The target was the flagellar biosynthesis repressor FlbT from Alphaproteobacteria.

Target sequence: MKIALKSGERLFINGAVIRAERKTSIELMNDAVFLLESHVLQPEEATTPLKQLYFILQTMIMDPAAAPAAKDMFHVVLASVSGAFSSSEVLDKLEEVGQLARKDRWFEAMKTVRALYPLEARLMAADHRARQEEEKASGFSARQPAHSEPHLELV

Starting minibinder sequence: MSYKKIARLFRLVARMYEKAEEEGILSLSNMEKINKAVQRVVFFGGDDDDDDDDDDYDALEDFLRRLR

Modelled complex:
Amino acid sequence: MKIALKSGERLFINGAVIRAERKTSIELMNDAVFLLESHVLQPEEATTPLKQLYFILQTMIMDPAAAPAAKDMFHVVLASVSGAFSSSEVLDKLEEVGQLARKDRWFEAMKTVRALYPLEARLMAADHRARQEEEKASGFSARQPAHSEPHLELV
Amino acid sequence: MSYKKIARLFRLVARMYEKAEEEGILSLSNMEKINKAVQRVVFFGGDDDDDDDDDDYDALEDFLRRLR
């Protein structure tokens, strides 16, 4: 497998950090776990439940010294995230993620989480719509716009 | 990327998710709100991150009460 690296780009592999001083291409001649800096999720991007899981997992590759402390937190967060989904497709995959994480197979766990992003996006959109409809049902929505005066109140 | 701030973020997210689940308010939307709130506290709160997990958690518990 060939990996293209931009000038100054970092590659995280087996606890080593390799920086390309100029644009180059390297070839992995066998299987190895790696993370390209361009695929690193920034903290501010970890906004959804699954992106939060991804962010914890990438820490295991980027900083192996922090991995023991982060591993326990990952399993706590995974349990909570699993409890928030009712989709069996998501839950089955999250079970796989948990198994991979217990075996320290961080990159495979990350790939499995990332593959769920499209389904998460659909489920989060549905959840957001359901909340908006709940807000409407509570009498917040559907003000009669042209007839409602911008008064404080008369009662 | 500060790994101290990242470890603090992980602890806060874990505690917030568990608390929301205990209170019956853990949903996909609320997880998104929790994630954003924790990021704000960890990365835009006080500059010195050594001391204040309990203070950060107290502020975020107030946030949780508002999610109801």

All structures and binding effects described here were predicted by computation, and none was measured.

The first mutant carried M31L, in helix 2 of the binder, where Met31 lay against the target's Pro49, Val81 and Ala84. It outperformed the starting sequence in silico and became the working design. Leu31 kept the same partners, while the binder's Leu26 gained a contact with target Gly83. The less flexible leucine probably fitted this nonpolar patch at a lower conformational cost.

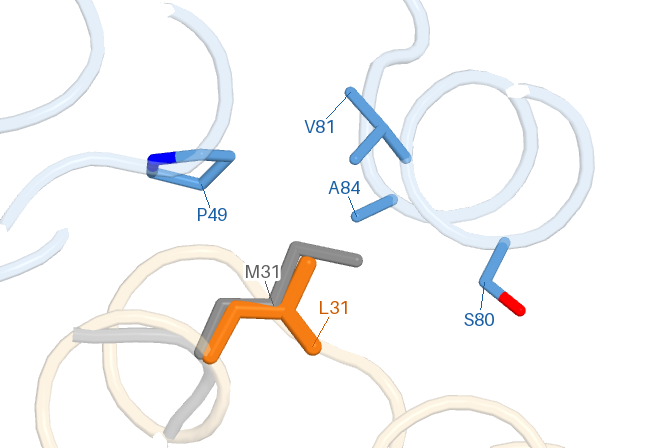
M31L, with the old side chain in gray, the new one in orange and target Pro49, Ser80, Val81 and Ala84 in blue. Here and below, any dashes link polar atoms that lie close in one sampled model; the text goes by what most predictions agree on, which may be fewer bonds.

I6F/V13M/L28P/E32A altered two binder helices. Ile6 had touched target Phe55, Val13 target Gln52 and Val77, Leu28 target Ala84, Phe85, Leu123 and Met124, and Glu32 target Met124. The modelled interaction became much weaker, and the changes were dropped. No reliable bound structure emerged, so contacts could not show which change was responsible.

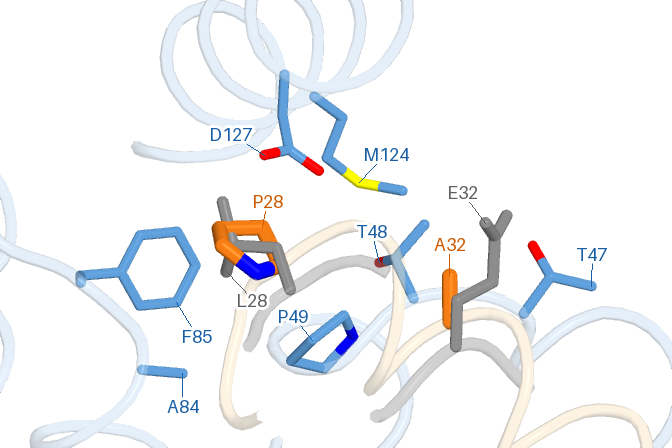
L28P/E32A near target Thr47, Ala84, Phe85 and Met124.

In Y3L/F10Q, the binder lost Tyr3, which grazed target Asp63, and Phe10, which rested on target Phe55, Ile56, Thr59 and Met73. This pair strengthened the modelled interaction and was carried forward. Leu3 remained marginal, whereas Gln10 preserved the packing and formed a hydrogen bond to target Thr59. A polar partner for that hydroxyl may explain the gain, although neither change was tested alone.

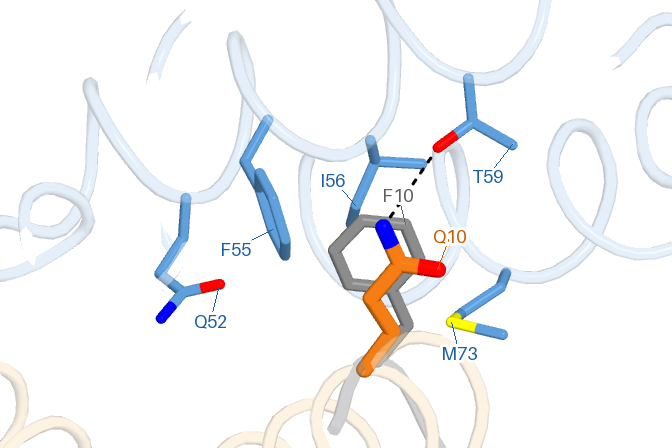
F10Q among target Phe55, Ile56, Thr59 and Met73.

V13A/S29E/L31M/Q39W restored the binder's Met31 and replaced Val13, next to target Gln52, Ser29, next to target Arg131, and Gln39, which hydrogen-bonded to the target backbone at Pro43 and Ala46. The mutant underperformed the working design in silico. Ala13 scarcely reached its partner, Glu29 sat near the like charge of target Asp127, and Trp39 made contact without the hydrogen bonds. Any of these could have added to the cost of giving up Leu31.

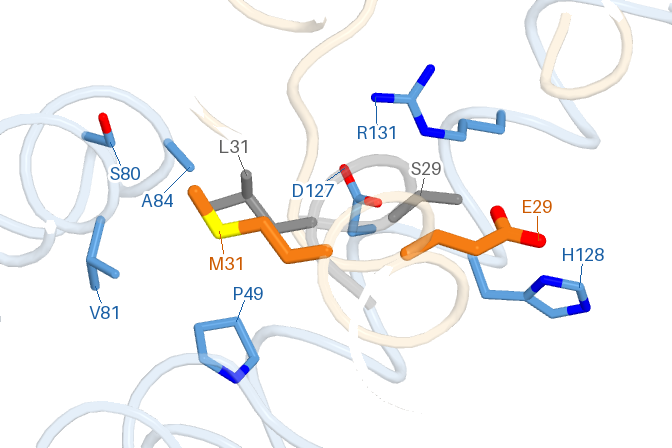
S29E/L31M with target Pro49, Val81, Ala84, Asp127 and Arg131.

E18A/L28I shortened the binder's Glu18, which only brushed target Val76 and Ser80, and reshaped Leu28 on the target patch of Ala84, Phe85, Leu123 and Met124. The modelled interaction was essentially unchanged, and the working design stayed. Ile28 met the same residues and Ala18 remained peripheral, suggesting that neither site required a precise shape.

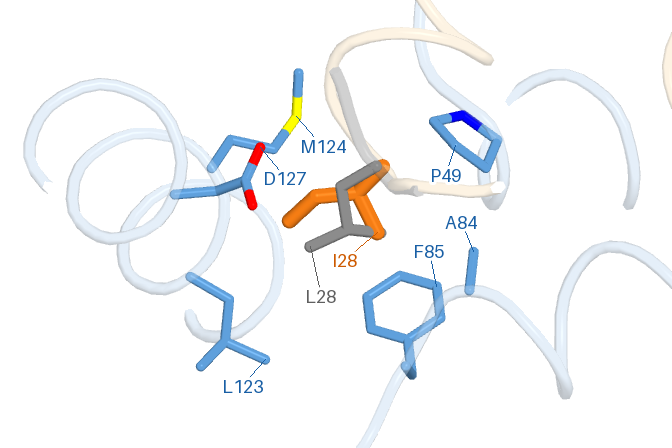
L28I against target Ala84, Phe85, Leu123 and Met124.

L28P was then made alone, replacing the binder leucine on that same patch. It performed about as well as the working design in silico and was not adopted. Pro28 retained target Ala84, Phe85 and Met124 but lost Leu123. Proline is often tolerated at the start of a helix, as here, so the earlier loss with I6F/V13M/L28P/E32A probably involved the other changes.

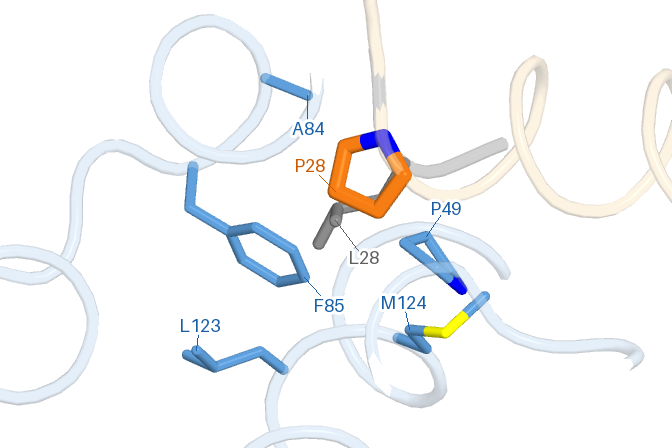
L28P beside target Ala84, Phe85, Leu123 and Met124.

Q10K replaced the binder glutamine that hydrogen-bonded to target Thr59 amid Phe55, Ile56 and Met73. The mutant underperformed by a wide margin in silico and was discarded. It could not be placed on the target with confidence. A plausible cause is that this largely nonpolar site accepted a neutral amide or an aromatic ring but offered nothing to offset a buried charge.

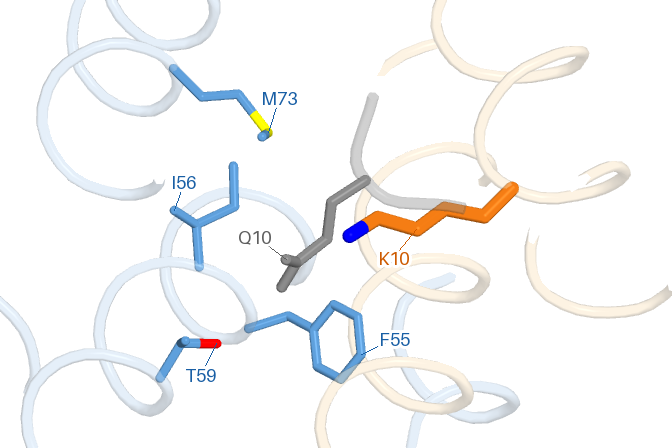
Q10K overlaid on the working design's pose, with target Phe55, Ile56, Thr59 and Met73.

E32L/F43I changed two residues of binder helix 2: Glu32, in contact with target Met124, and Phe43, in contact with target Glu44. A weaker modelled interaction followed, and the pair was not kept. Both old contacts persisted, and Leu32 also reached target Thr48, as Ile43 did target Pro43. The contacts therefore did not explain the decline.

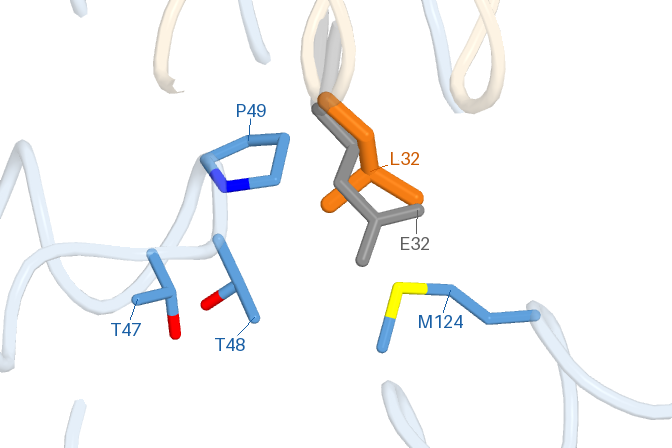
E32L near target Thr47, Thr48, Pro49 and Met124.

E21A removed a carboxylate in binder helix 1 that hydrogen-bonded to target Ser80. The modelled interaction held roughly steady, and the working design kept Glu21. Ala21 made no lasting contact with the target. The hydrogen bond apparently contributed little, perhaps because water could serve as an equally good partner.

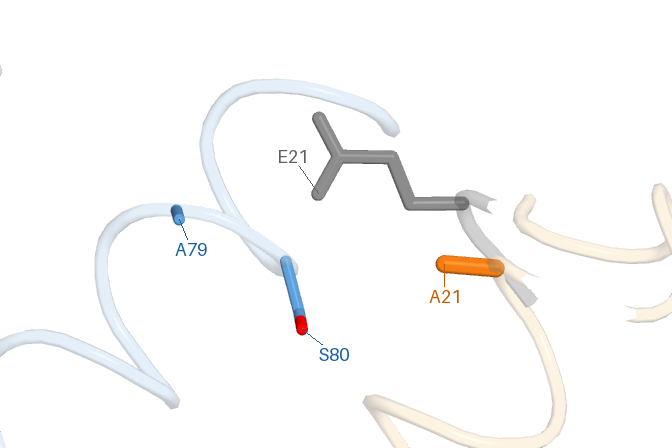
E21A opposite target Ala79 and Ser80.

L9R put arginine in place of the binder's Leu9, which leaned on target Phe55. The modelled interaction weakened sharply, and leucine was retained. No trustworthy complex was predicted, but the result suggests that the aromatic ring needed a nonpolar neighbour here and that a long, charged side chain was a poor substitute.

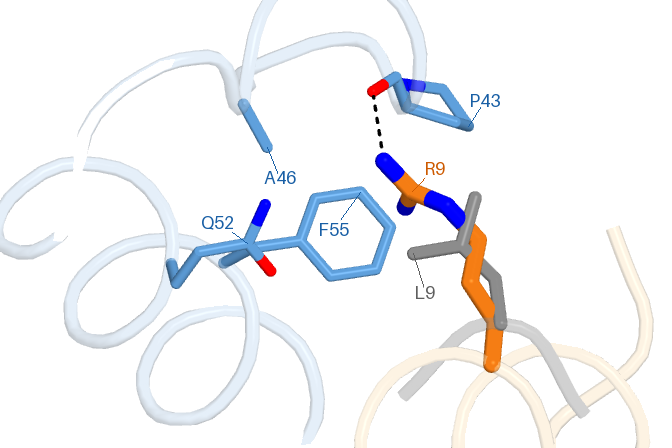
L9R with target Pro43, Ala46, Gln52 and Phe55.

Y17F/L26M/N35D/F43Y was examined next. The binder's Tyr17 had covered target Val77, Ser80 and Val81, the loop residue Leu26 target Ser80, Gly83 and Ala84, and Phe43 target Glu44. Its Asn35 had hydrogen-bonded to target Gln52 and the backbone of Thr47 and Thr48. The mutant badly underperformed in silico and gave no dependable pose. Aspartate lacks the hydrogen-bond donor of asparagine, which makes N35D a suspect, though its effect was not isolated.

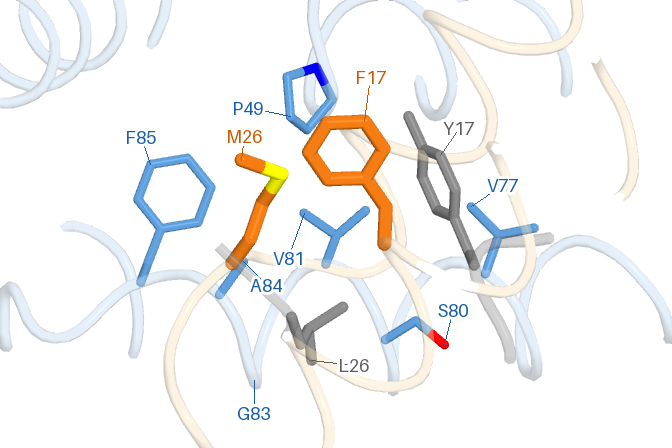
Y17F/L26M overlaid on the working design's pose, with target Val77, Ser80, Val81, Gly83 and Ala84.

Q10F/V13L/E21A/S29E replaced the binder's Gln10 and Glu21, hydrogen-bonded to target Thr59 and Ser80 respectively, and its Val13 and Ser29, adjacent to target Gln52 and Arg131. The modelled interaction was far weaker than that of the working design. Phe10 and Ala21 lost those hydrogen bonds, while Leu13 kept its partner. Glu29 formed a salt bridge with target Arg131 but again approached target Asp127. Because E21A alone had been neutral, the other changes were the likelier causes.

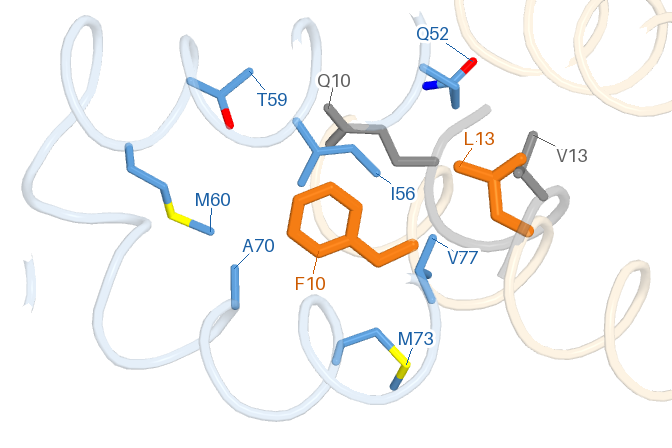
Q10F/V13L among target Gln52, Ile56, Thr59, Ala70 and Met73.

L26F/L31K exchanged two binder leucines, Leu26 on target Ser80, Gly83 and Ala84, and Leu31 on target Pro49, Val81 and Ala84. In silico, the mutant underperformed heavily and was set aside. Its bound position was uncertain. A lysine charge in the nonpolar site was the likely difficulty, although crowding by the new phenylalanine could not be excluded.

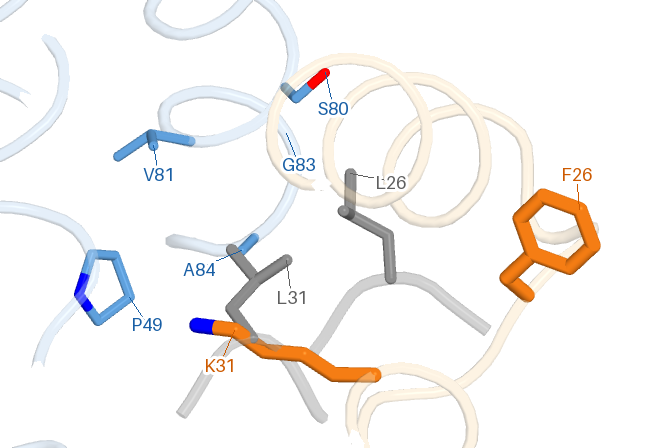
L26F/L31K overlaid on the working design's pose, with target Pro49, Ser80, Val81, Gly83 and Ala84.

A14L/Y17D/E21D/F43D enlarged the binder's Ala14, beside target Met73. It also placed aspartate at Tyr17, over target Val77, Ser80 and Val81, at Glu21, bonded to target Ser80, and at Phe43, against target Glu44. The modelled interaction became far weaker, with no well-defined complex. Possible reasons included the loss of aromatic cover for the target valines and a new negative charge next to target Glu44.

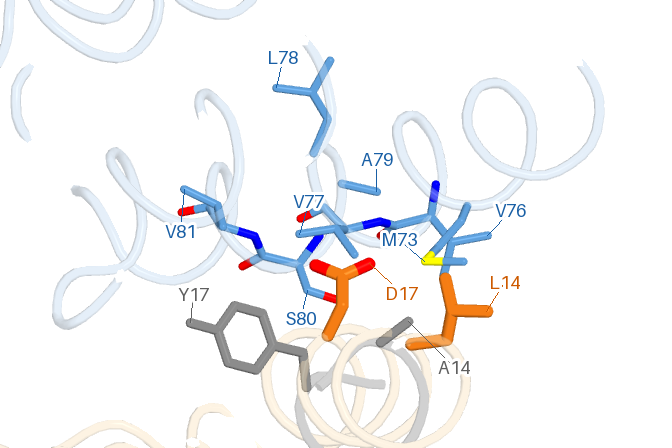
A14L/Y17D overlaid on the working design's pose, with target Met73, Val77, Ser80 and Val81.

M1Q/L28P/D53E/D62R changed the binder's Met1, which touched target Pro43, its Leu28 on the patch around target Phe85, and two helix 3 aspartates without stable target contacts. The mutant outperformed the working design in silico and replaced it. Pro28 sat as it had when tested alone, and Gln1, Glu53 and Arg62 made no steady contact with the target. The binder's Glu18 and Lys36 reached target Val76 and Thr47, but they had also done so with the neutral L28P. The contacts thus left the gain unexplained.

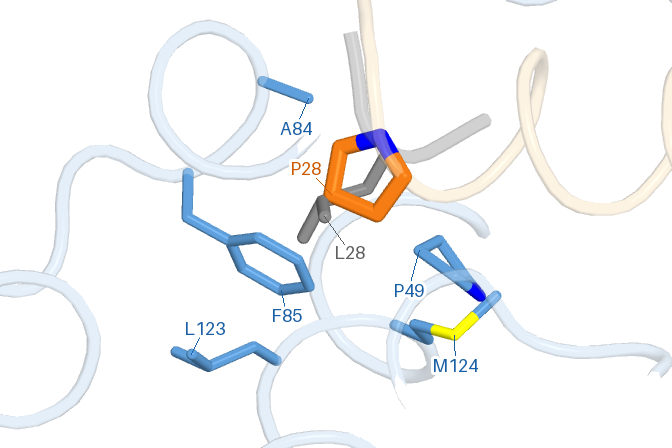
L28P with target Pro49, Ala84, Phe85, Leu123 and Met124.

Q10Y/V13T/L26D/Q39N was built on this new working design. In the binder, Gln10 had bonded to target Thr59, Val13 had touched target Gln52, Leu26 had covered target Ser80, Gly83 and Ala84, and Gln39 had bonded to the backbone of target Pro43. The modelled interaction weakened greatly, and no credible pose remained. Added bulk at position 10 or added polarity at positions 13 and 26 may have disrupted packing.

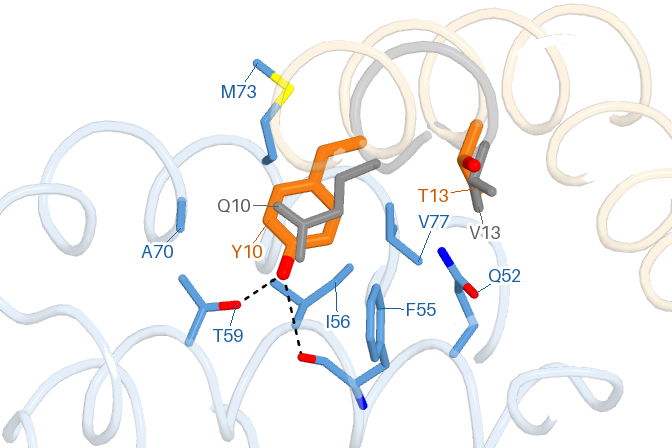
Q10Y/V13T near target Gln52, Ile56, Thr59, Met73 and Val77.

Q39N alone shortened the binder amide that bonded to the backbone of target Pro43 and lay along target Glu44. It was on a par with the working design in silico, and Gln39 was kept. Asn39 maintained both interactions, suggesting that either amide could serve and that this change alone had not caused the preceding loss.

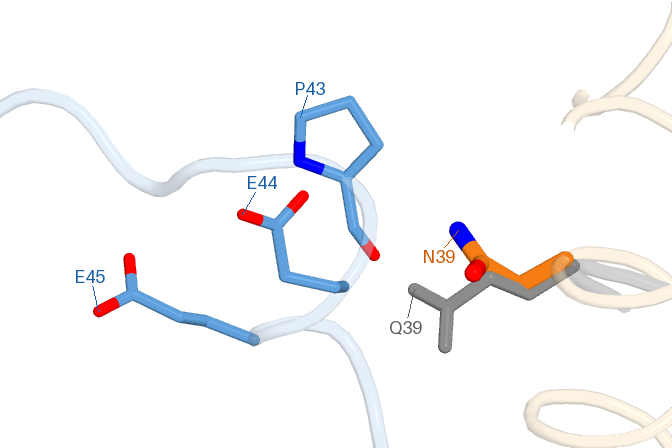
Q39N beside target Pro43, Glu44 and Glu45.

L31H introduced histidine where the binder's Leu31 nestled among target Pro49, Val81 and Ala84. The mutant strongly underperformed in silico and was rejected. His31 stayed on target Pro49 and hydrogen-bonded to target Ser80, but lost Val81 and Ala84. The new bond apparently could not make up for the lost nonpolar packing.

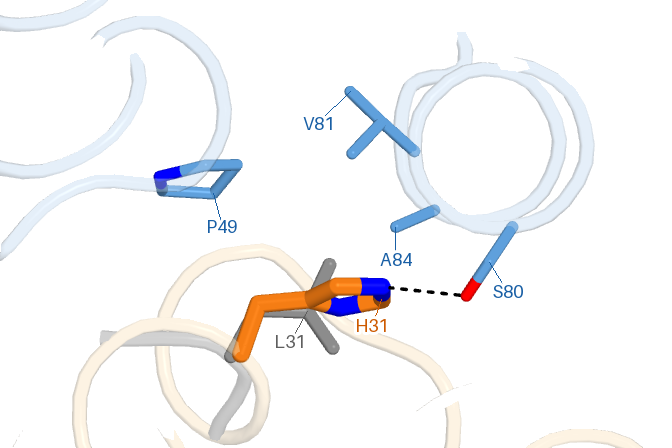
L31H among target Pro49, Ser80, Val81 and Ala84.

L9S/V41I altered the binder's Leu9, the neighbour of target Phe55, and its Val41, which had no persistent target contact. The result was a much weaker modelled interaction, without a reliable bound structure. As with L9R, loss of the leucine's packing was the simplest explanation, although V41I was not tested separately.

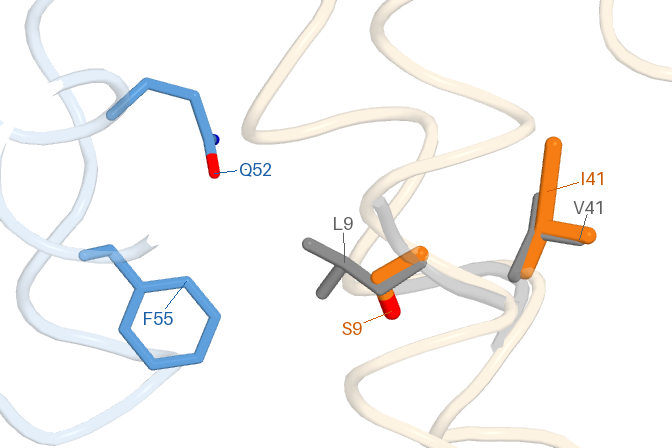
L9S/V41I overlaid on the working design's pose, with target Gln52 and Phe55.

The best design overall carried M1Q/Y3L/F10Q/L28P/M31L/D53E/D62R. It far outperformed the starting sequence in silico, and its interface was predicted with confidence.

Final sequence: QSLKKIARLQRLVARMYEKAEEEGILSPSNLEKINKAVQRVVFFGGDDDDDDEDDDYDALERFLRRLR

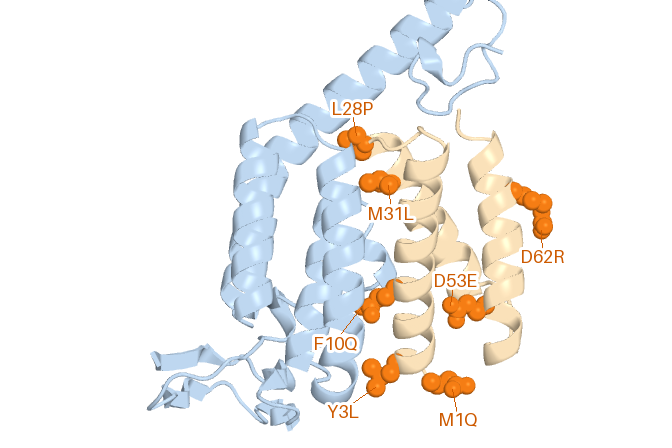
The final complex, with the target in pale blue, the binder in pale orange and side chains that differ from the start as orange spheres.

Overall, the predictions favored a binder that met FlbT with nonpolar side chains and a few neutral amides on two helices. The clearest preferences were for leucine at binder position 31, against target Pro49, Val81 and Ala84, and leucine at position 9, against target Phe55. At position 10 they favored an uncharged residue, with glutamine bonding to target Thr59 in the best designs. Evidence from combined changes alone supported keeping the binder's aromatic Tyr17, its aliphatic Val13 and Leu26, and its Asn35, which bonded to the backbone of target Thr47 and Thr48. Binder position 39 accepted either amide, position 28 accepted leucine, isoleucine or proline, and Glu18 and Glu21 were each dispensable.

The predictions disfavored positive charge at binder positions 9 and 10 and a polar side chain at position 31. Acidic residues at positions 17, 26, 29, 35 and 43 appeared only in mutants that underperformed in silico, always alongside other changes. Extra contacts did not by themselves strengthen the modelled interaction, and the predictions favored a new hydrogen bond only where the surrounding packing was preserved.